Antibody binder designs against aromatic ring hydroxylase

The target is aromatic ring hydroxylase, with this sequence: MIDLDEVRERLKEVFDPEIGINVVDLGLIYVIEETEQGTVHVEMTMTTPGCPAHDTLSQSVEWAAAHATGVSMVYVDVVWDPPWTPECMSEEARAQLRI

The starting antibody Fv, with its heavy (HC) and light (LC) chains each numbered sequentially, is: VH: EVKLVESGGGLVKPGGSLKLSCAASGFTFSDYFMSWVRQTPEKRLEWVATINDGGSNTYSLDSVKGRFTFFRDNARNTLYLQMSSLRSEDTAMYFCSRFNIVESLDYWGQGTLVTVSS VL: DVLMTQTPLSLPVGLGDQASISCRSSQSLLQSNGDNALEWYLQKPGQSPKLLIYKASNRASGVPDRFSGSGSGTDFTLKISRVEAEDLGVYYCFQAYFLPPTFGGGTKLEIK

Predicted complex (target, then binder):
């Protein structure tokens, strides 16, 4: 059984290259779940639709999740609904941007 | 015993293509991520790519994205690297290696040499 | 990218001497479970690299106990208690915790 809190902590080490805040605090991670033994599904979005860096960011999320204990397979789905807004950010992330 | 044997290297001109193969034996190939690592003439080691155990996900250097395609055939216990638009800086000894998150690159093949030269 | 800096670049030793090789990472490799995601490899002349140490301090199968790894976070050390001729070659540190995985520049262990 995968520890999904460990997966989430790993994802806090993945940073959006435009904003410089990790994907969890930015509110980009919508779902983290174990769909079958050893398989993690991550549903995420991006701050800017059509950004050329979004494939790289989703791959970094996938790589980070794969390093959590007991994970053998990771699926990352990039979704656009609901759209991301700055209100998705944590209070810590807003403090870093002073907004 | 774990054994990895690369093949398919050679001399190509810039802009050319090569397909590398890595034949695996001595372990359940479909249970492992597999990686390509290259060693430049200056003896610098550079990770190139990793592919997950099912072949559905690949991770690679930005400098090779769009030029190199990584895939595996689990029924034939073989890892592949299709190279295109080759550049002189791609000249290296290419190793395949077995990867897992505990030991990282735990077994390596002998390598296959790719030389990109006019 | 995580920069892996090894020192020294070349390490002349006498057979039977102790040797110590340093690796410094530009980001912490300490995982939340307490493991350090740092590997050491040895490439002997004319051979492919071979895993020596994983997770900073664990010897891979078949590696003699004269090899030991230590360190945490950003600073790591590989020690060889009594260098033998078969230990000569280039030592590389490596991390695969962050994408892209990166190697150190290598430390050549050679006869003085």
């Amino acid at each position: 059984m995968i520890d999904l809190d460990e997966v989430r902590e790993r994802l806090k080490e993945v940073f959006d290259p435009e904003i410089g805040i990790n994907v969890v605090d930015l509110g980009l991670i919508y779902v983290i779940e174990e769909t079958e033994q050893g398989t993690v599904h991550v549903e995420m979005t991006m701050t800017t639709p059509g950004c050329p860096a979004h494939d790289t960011l989703s791959q970094s999320v996938e790589w980070a999740a794969a390093h959590a204990t007991g994970v053998s397979m990771v699926y990352v789905d990039v979704v656009w609904d609901p759209p991301w807004t700055p209100e998705c950010m944590s209070e810590e992330a807003r403090a870093q941007l002073r907004i | 015993e774990v054994k990895l044997v690369e093949s398919g290297g050679g001399l190509v001109k810039p802009g050319g293509s090569l397909k590398l193969s890595c034949a695996a034996s001595g372990f359940t190939f479909s249970d492992y991520f597999m990686s390509w690592v290259r060693q430049t003439p200056e003896k610098r080691l550079e990770w190139v790519a990793t592919i997950n155990d099912g072949g559905s996900n690949t991770y690679s250097l930005d400098s090779v994205k769009g030029r190199f395609t990584f895939f595996r055939d689990n029924a034939r216990n073989t890892l592949y690297l299709q190279m295109s638009s080759l550049r002189s800086e791609d000249t290296a000894m290419y190793f395949c290696s077995r990867f897992n998150i505990v030991e990282s690159l735990d077994y390596w093949g002998q390598g296959t040499l790719v030389t990109v030269s006019s | 990218d995580v920069l892996m800096t090894q020192t020294p670049l070349s390490l002349p030793v006498g057979l039977g001497d102790q040797a110590s090789i340093s690796c410094r990472s530009s980001q912490s490799l300490l995982q939340s479970n307490g493991d350090n995601a740092l590997e050491w490899y040895l490439q002997k002349p004319g051979q492919s690299p071979k895993l020596l140490i994983y997770k900073a301090s664990n010897r891979a199968s078949g590696v003699p106990d004269r090899f030991s790894g230590s360190g945490s976070g950003t600073d790591f050390t590989l020690k060889i208690s009594r260098v033998e001729a078969e230990d000569l070659g280039v030592y590389y540190c490596f991390q695969a915790y962050f994408l892209p995985p990166t190697f150190g520049g290598g430390t050549k262990l050679e006869i003085k």

All structures and binding effects described here, however plausible, are computed predictions rather than measurements.

The first candidate is HC Y59F + LC A96D + LC L99M. HC Tyr59 hydrogen-bonds to the target's Glu62 and packs against Glu62 and Trp63 (residues without a chain label are the target's). The LC Ala96 backbone bonds to Trp63 and His67, and LC Leu99 rests on Trp63. The combination is predicted to be deleterious, and no reliable pose emerges. Losing the hydroxyl that can bond to Glu62 may contribute.

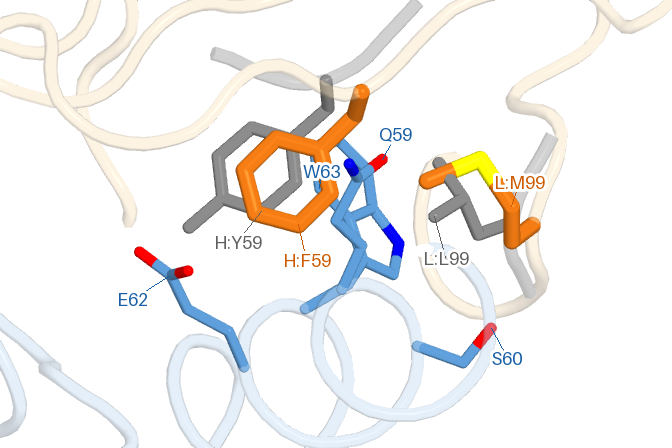
HC Y59F and LC L99M near Gln59, Glu62 and Trp63, with old side chains gray, new ones orange and target residues blue. Each close-up shows one of several predicted models, with close polar atoms joined by dashes; a bond that most other predictions lack is treated as absent in the text.

LC A96L + LC Y97D + LC L99M revisits two of those positions and replaces LC Tyr97, which hydrogen-bonds to and packs against Arg10 and Glu13. The modelled interaction gets much weaker, and the pose is uncertain. An aspartate near Glu13 could be repelled.

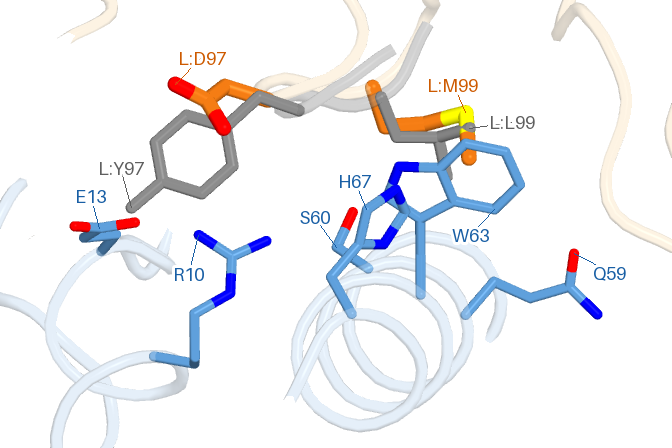
LC Y97D and LC L99M, overlaid on the earlier pose, near Arg10, Glu13 and Trp63.

HC V102D + LC A37L + LC Y97L changes the same tyrosine and two residues without steady target contact. The modelled interaction gets stronger, making this the best design so far. LC Leu97 keeps only the packing on Glu13, LC Leu37 grazes His67, and HC Asp102 makes no steady contact. Elsewhere, HC Phe33 now packs on Ala66, HC Asn57 bonds to the Val74 backbone, and HC Lys65 bonds to Gln59. The antibody may have settled differently, though no single edit can be credited.

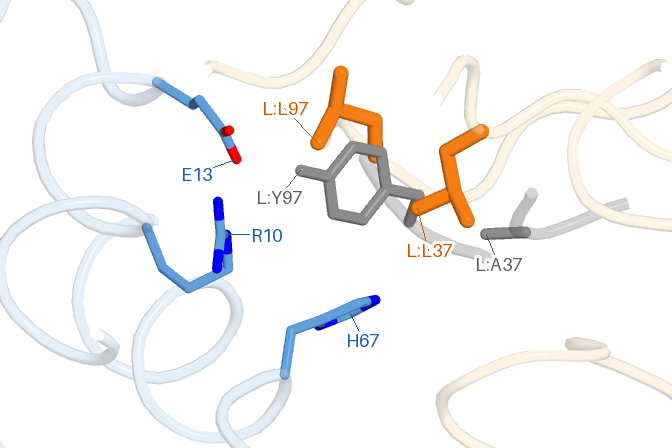
LC Y97L and LC A37L near Arg10, Glu13 and His67.

Built on that design, HC N52S + HC Y59L + LC F98K alters the Glu62-binding tyrosine and two light contacts: HC Asn52 with Ser72 and Met73, and LC Phe98 with Glu13, Phe15 and Trp63. It is predicted to be strongly deleterious, with no dependable pose. Leucine offers neither tyrosine's ring nor its hydroxyl, which could be part of the cost.

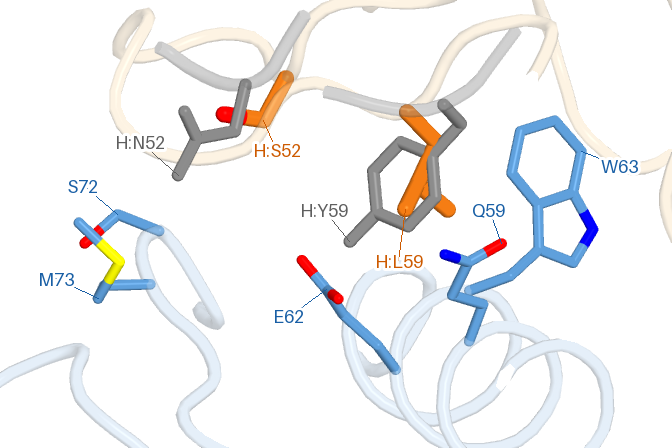
HC Y59L and HC N52S near Glu62, Trp63, Ser72 and Met73.

HC T50Y + HC N52R + LC S32R enlarges three residues. HC Thr50 packs on Trp63, HC Asn52 skims Ser72 and Met73, and LC Ser32 hydrogen-bonds to Glu9 and, through its backbone, Glu13. The modelled interaction weakens sharply. The pose is unresolved, but crowding is a plausible cause.

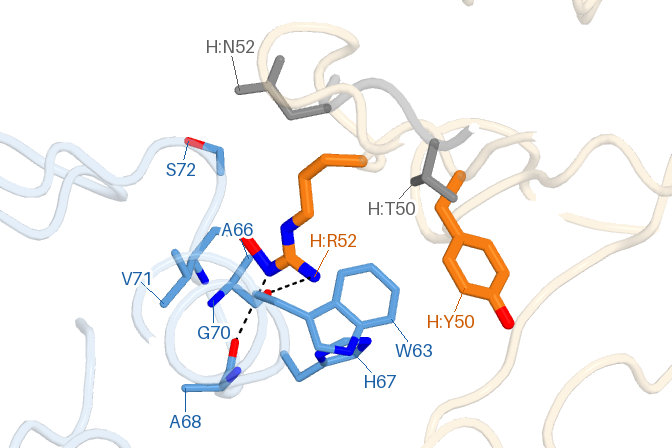
HC N52R and HC T50Y near Trp63, Ala66, His67 and Ser72.

In HC F33D + HC D53N + LC L37R, the original residues touch Ala66, Ser72 and, faintly, His67, respectively. The predicted effect is deleterious. None of the replacements holds a steady contact, and LC Ser32 loses its bond to Glu9. Charged groups probably substitute poorly for the two hydrophobic side chains.

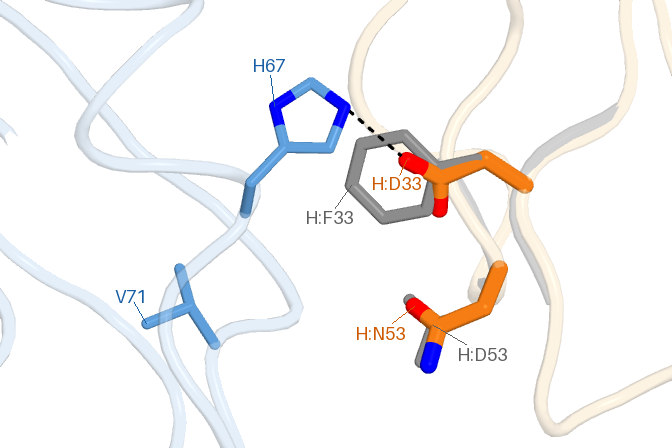
HC F33D and HC D53N near His67 and Val71, with the earlier binder overlaid on the new pose.

HC F33L + HC N57D changes the ring on Ala66 and the asparagine that bonds to Glu62 and the Val74 backbone. The modelled interaction gets much weaker. HC Leu33 has no steady contact, HC Asp57 sits close to Glu62, and other contacts with His67, Glu13 and Glu9 disappear. Exchanging a hydrogen-bond donor for a like charge probably repels Glu62.

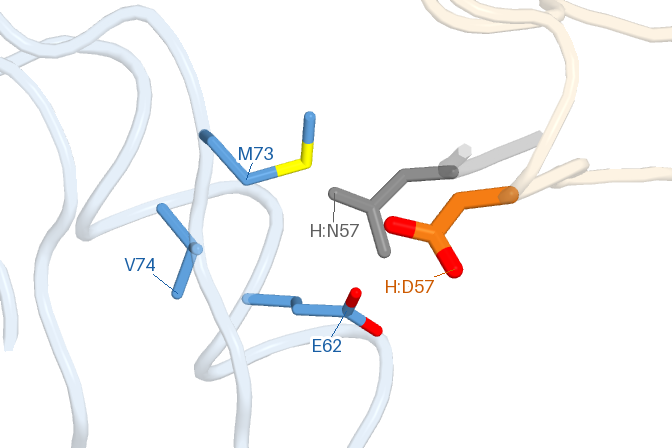
HC N57D near Glu62, Met73 and Val74.

Next comes HC T58V + LC L97F, where the threonine brushes Gln59 and the leucine packs on Glu13. This pair is predicted to be deleterious. Both replacements keep those contacts, but LC Gln31 loses its packing on Glu13 and LC Ser32 its bond to Glu9. The larger ring may displace that neighboring loop.

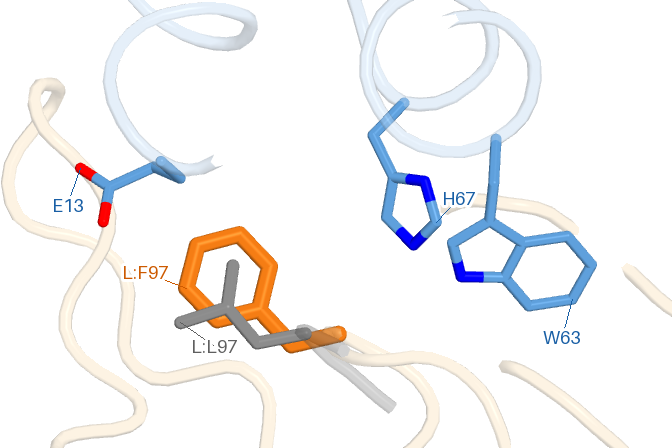
LC L97F near Glu13, Trp63 and His67.

HC T50H + LC F98H replaces a threonine packed on Trp63 and a phenylalanine at the edge of Glu13, Phe15 and Trp63. The predicted effect is strongly deleterious, and no trustworthy pose results. As with tyrosine earlier, a ring may be too bulky at HC position 50.

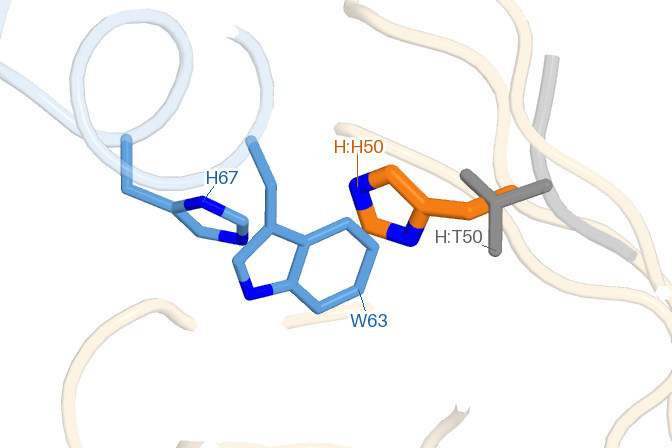
HC T50H near Trp63 and His67.

HC S56A + HC Y59N changes a serine that just reaches Met73 and the tyrosine spanning Glu62 and Trp63. The modelled interaction becomes far weaker, with no settled pose. Asparagine can hydrogen-bond, but probably lacks the reach and flat packing surface of tyrosine.

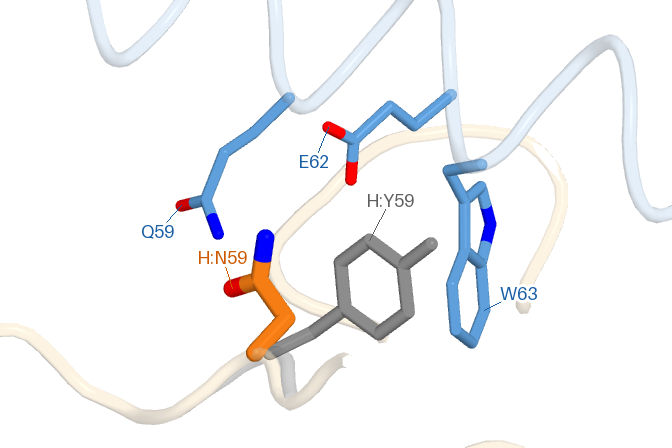
HC Y59N, overlaid on the earlier pose, near Gln59, Glu62 and Trp63.

HC N57I + HC I101D alters the asparagine bridging Glu62 and Val74 and an isoleucine resting on His67. It is predicted to be strongly deleterious. HC Ile57 packs on Met73 and Val74 without either hydrogen bond, and HC Asp101 makes no steady contact. HC Glu103 gains a salt bridge to Arg10 and packing on His67, which apparently cannot offset the losses.

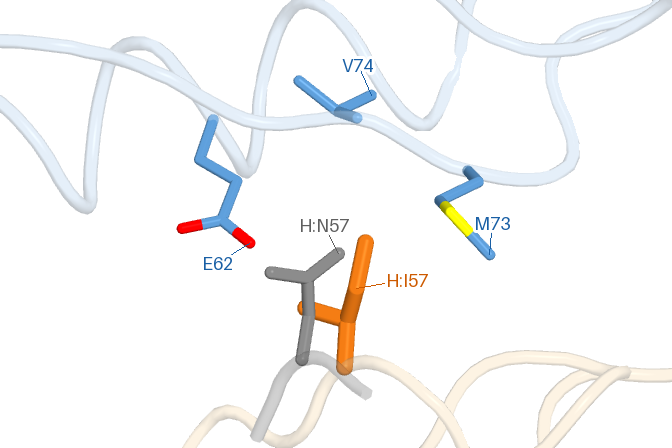
HC N57I near Glu62, Met73 and Val74.

HC F33L alone tests the ring that packs on Ala66. The modelled interaction gets weaker. Leucine makes no steady contact, suggesting that this spot needs reach as well as hydrophobicity. The penalty is smaller than for HC F33L + HC N57D, which implicates the aspartate in that larger loss.

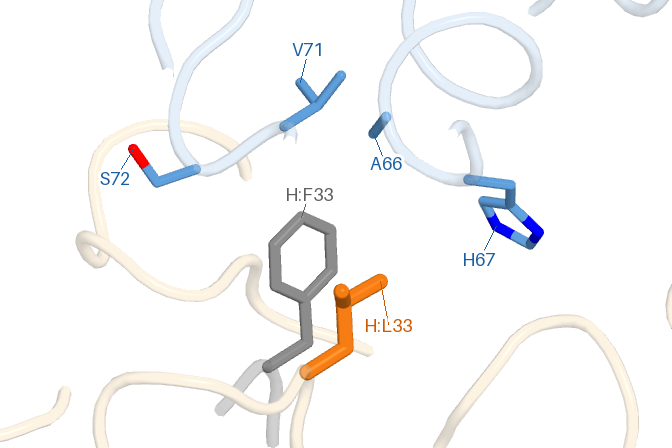
HC F33L near Ala66, His67, Val71 and Ser72.

HC N52D + HC I101F + LC F98Y changes the isoleucine on His67 and the two light contacts near Ser72 and Phe15. The prediction is strongly deleterious. Without a reliable pose, contacts cannot show which edit is responsible.

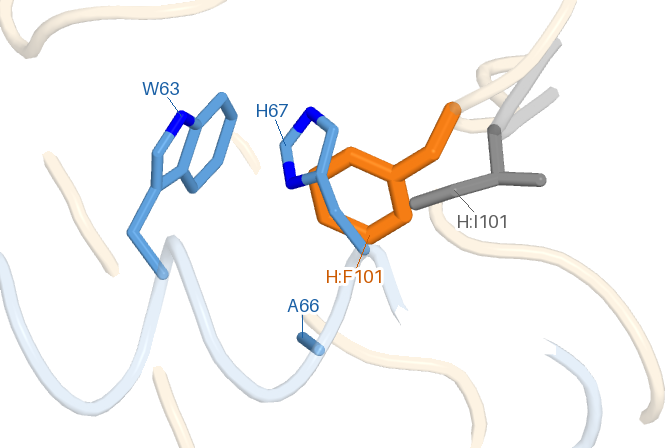
HC I101F, overlaid on the earlier pose, near Trp63, Ala66 and His67.

HC S56T + LC N33G edits residues that lightly touch Met73 and Arg10, respectively. It is predicted to be neutral and is not carried forward. The threonine packs on Met73, while the glycine has no steady contact. These positions may matter little, or their effects may cancel.

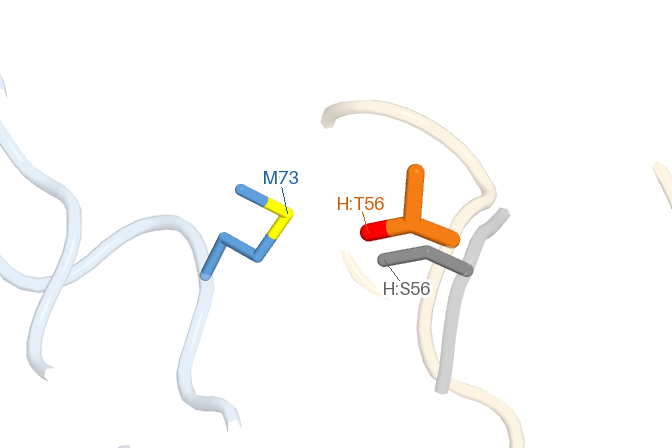
HC S56T beside Met73.

LC L99M alone replaces a leucine packed on Gln59 and Trp63. The edit is predicted to be deleterious, although methionine keeps both contacts and adds Ser60. The contacts do not explain this; the more flexible side chain may simply cost more to hold in place.

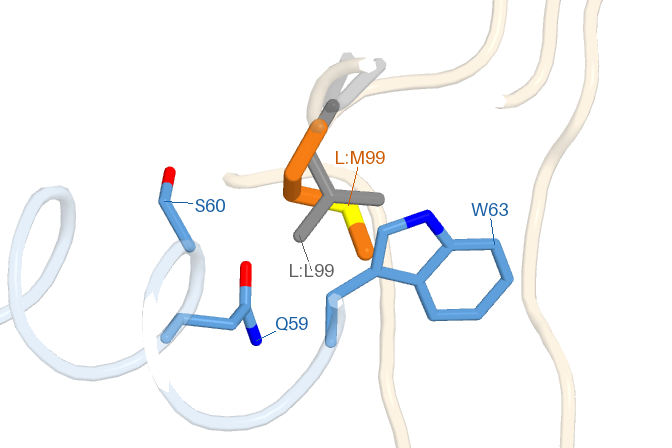
LC L99M near Gln59, Ser60 and Trp63.

HC D53N + HC T58V changes an aspartate packed on Ser72 and the threonine that brushes Gln59. The pair is predicted to be beneficial and becomes the best design so far. HC Asn53 still packs on Ser72, and the HC Val58 backbone bonds to Gln59, though HC Phe99 loses contact with His67. That bond, or shedding negative charge against an acidic target, may help. Both edits appeared in weaker candidates, so their companions there may have been the problem.

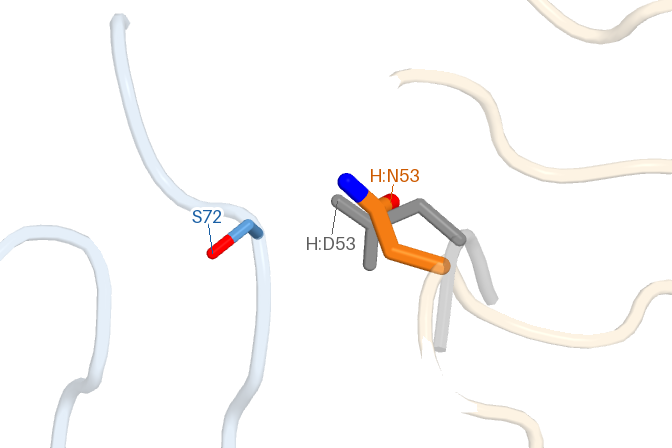
HC D53N beside Ser72.

On this new background, HC I101F replaces the isoleucine resting on His67. The modelled interaction gets stronger, and the edit is kept. The ring packs against Trp63, Ala66 and His67, and LC Gln31 gains packing on Arg10. A broader side chain probably covers this helical face better. The earlier loss with this edit may therefore reflect HC N52D, LC F98Y or the different background.

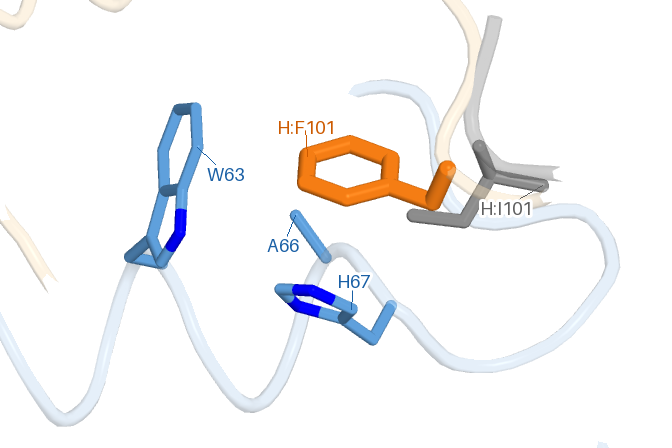
HC I101F near Trp63, Ala66 and His67.

The best design overall carries HC D53N + HC T58V + HC I101F + HC V102D + LC A37L + LC Y97L. Its modelled interaction is much stronger than at the start, and its interface is confidently predicted. Its sequence is: VH: EVKLVESGGGLVKPGGSLKLSCAASGFTFSDYFMSWVRQTPEKRLEWVATINNGGSNVYSLDSVKGRFTFFRDNARNTLYLQMSSLRSEDTAMYFCSRFNFDESLDYWGQGTLVTVSS VL: DVLMTQTPLSLPVGLGDQASISCRSSQSLLQSNGDNLLEWYLQKPGQSPKLLIYKASNRASGVPDRFSGSGSGTDFTLKISRVEAEDLGVYYCFQALFLPPTFGGGTKLEIK

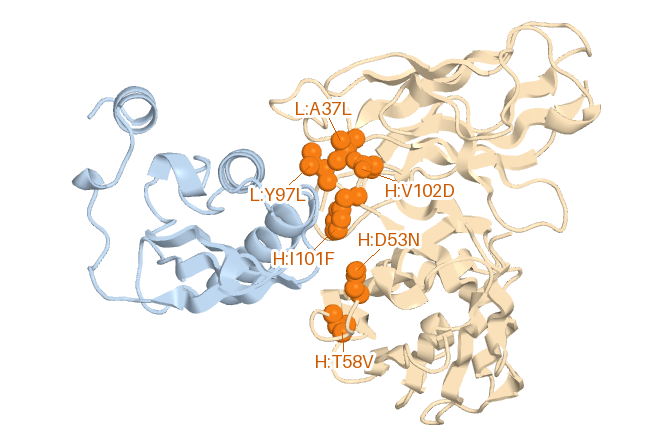
The whole final complex, with the target pale blue, the binder pale orange and side chains that differ from the start as orange spheres.

The predictions favor close, largely hydrophobic packing around Trp63, Ala66 and His67. Single edits support phenylalanine at HC positions 33 and 101, and leucine over methionine at LC position 99. HC Thr50, HC Phe99 and LC Pro101 also pack on Trp63, while the LC Ala96 backbone bonds to Trp63 and His67.

Around that core, the models favor mostly neutral hydrogen-bonding partners. HC Tyr59 meets Glu62, HC Asn52 and HC Asn57 meet the Ser72 and Val74 backbones, and HC Lys65 and the HC Val58 backbone meet Gln59. LC Gln31 and LC Ser32 together engage Glu9, Arg10 and Glu13.

The predictions disfavor an acid beside Glu62, rings at HC position 50, charges in place of hydrophobic contacts, and replacing HC Tyr59, HC Asn52 or LC Phe98. These warnings rest on combined edits and are less certain. Added contacts alone do not ensure stronger predicted binding.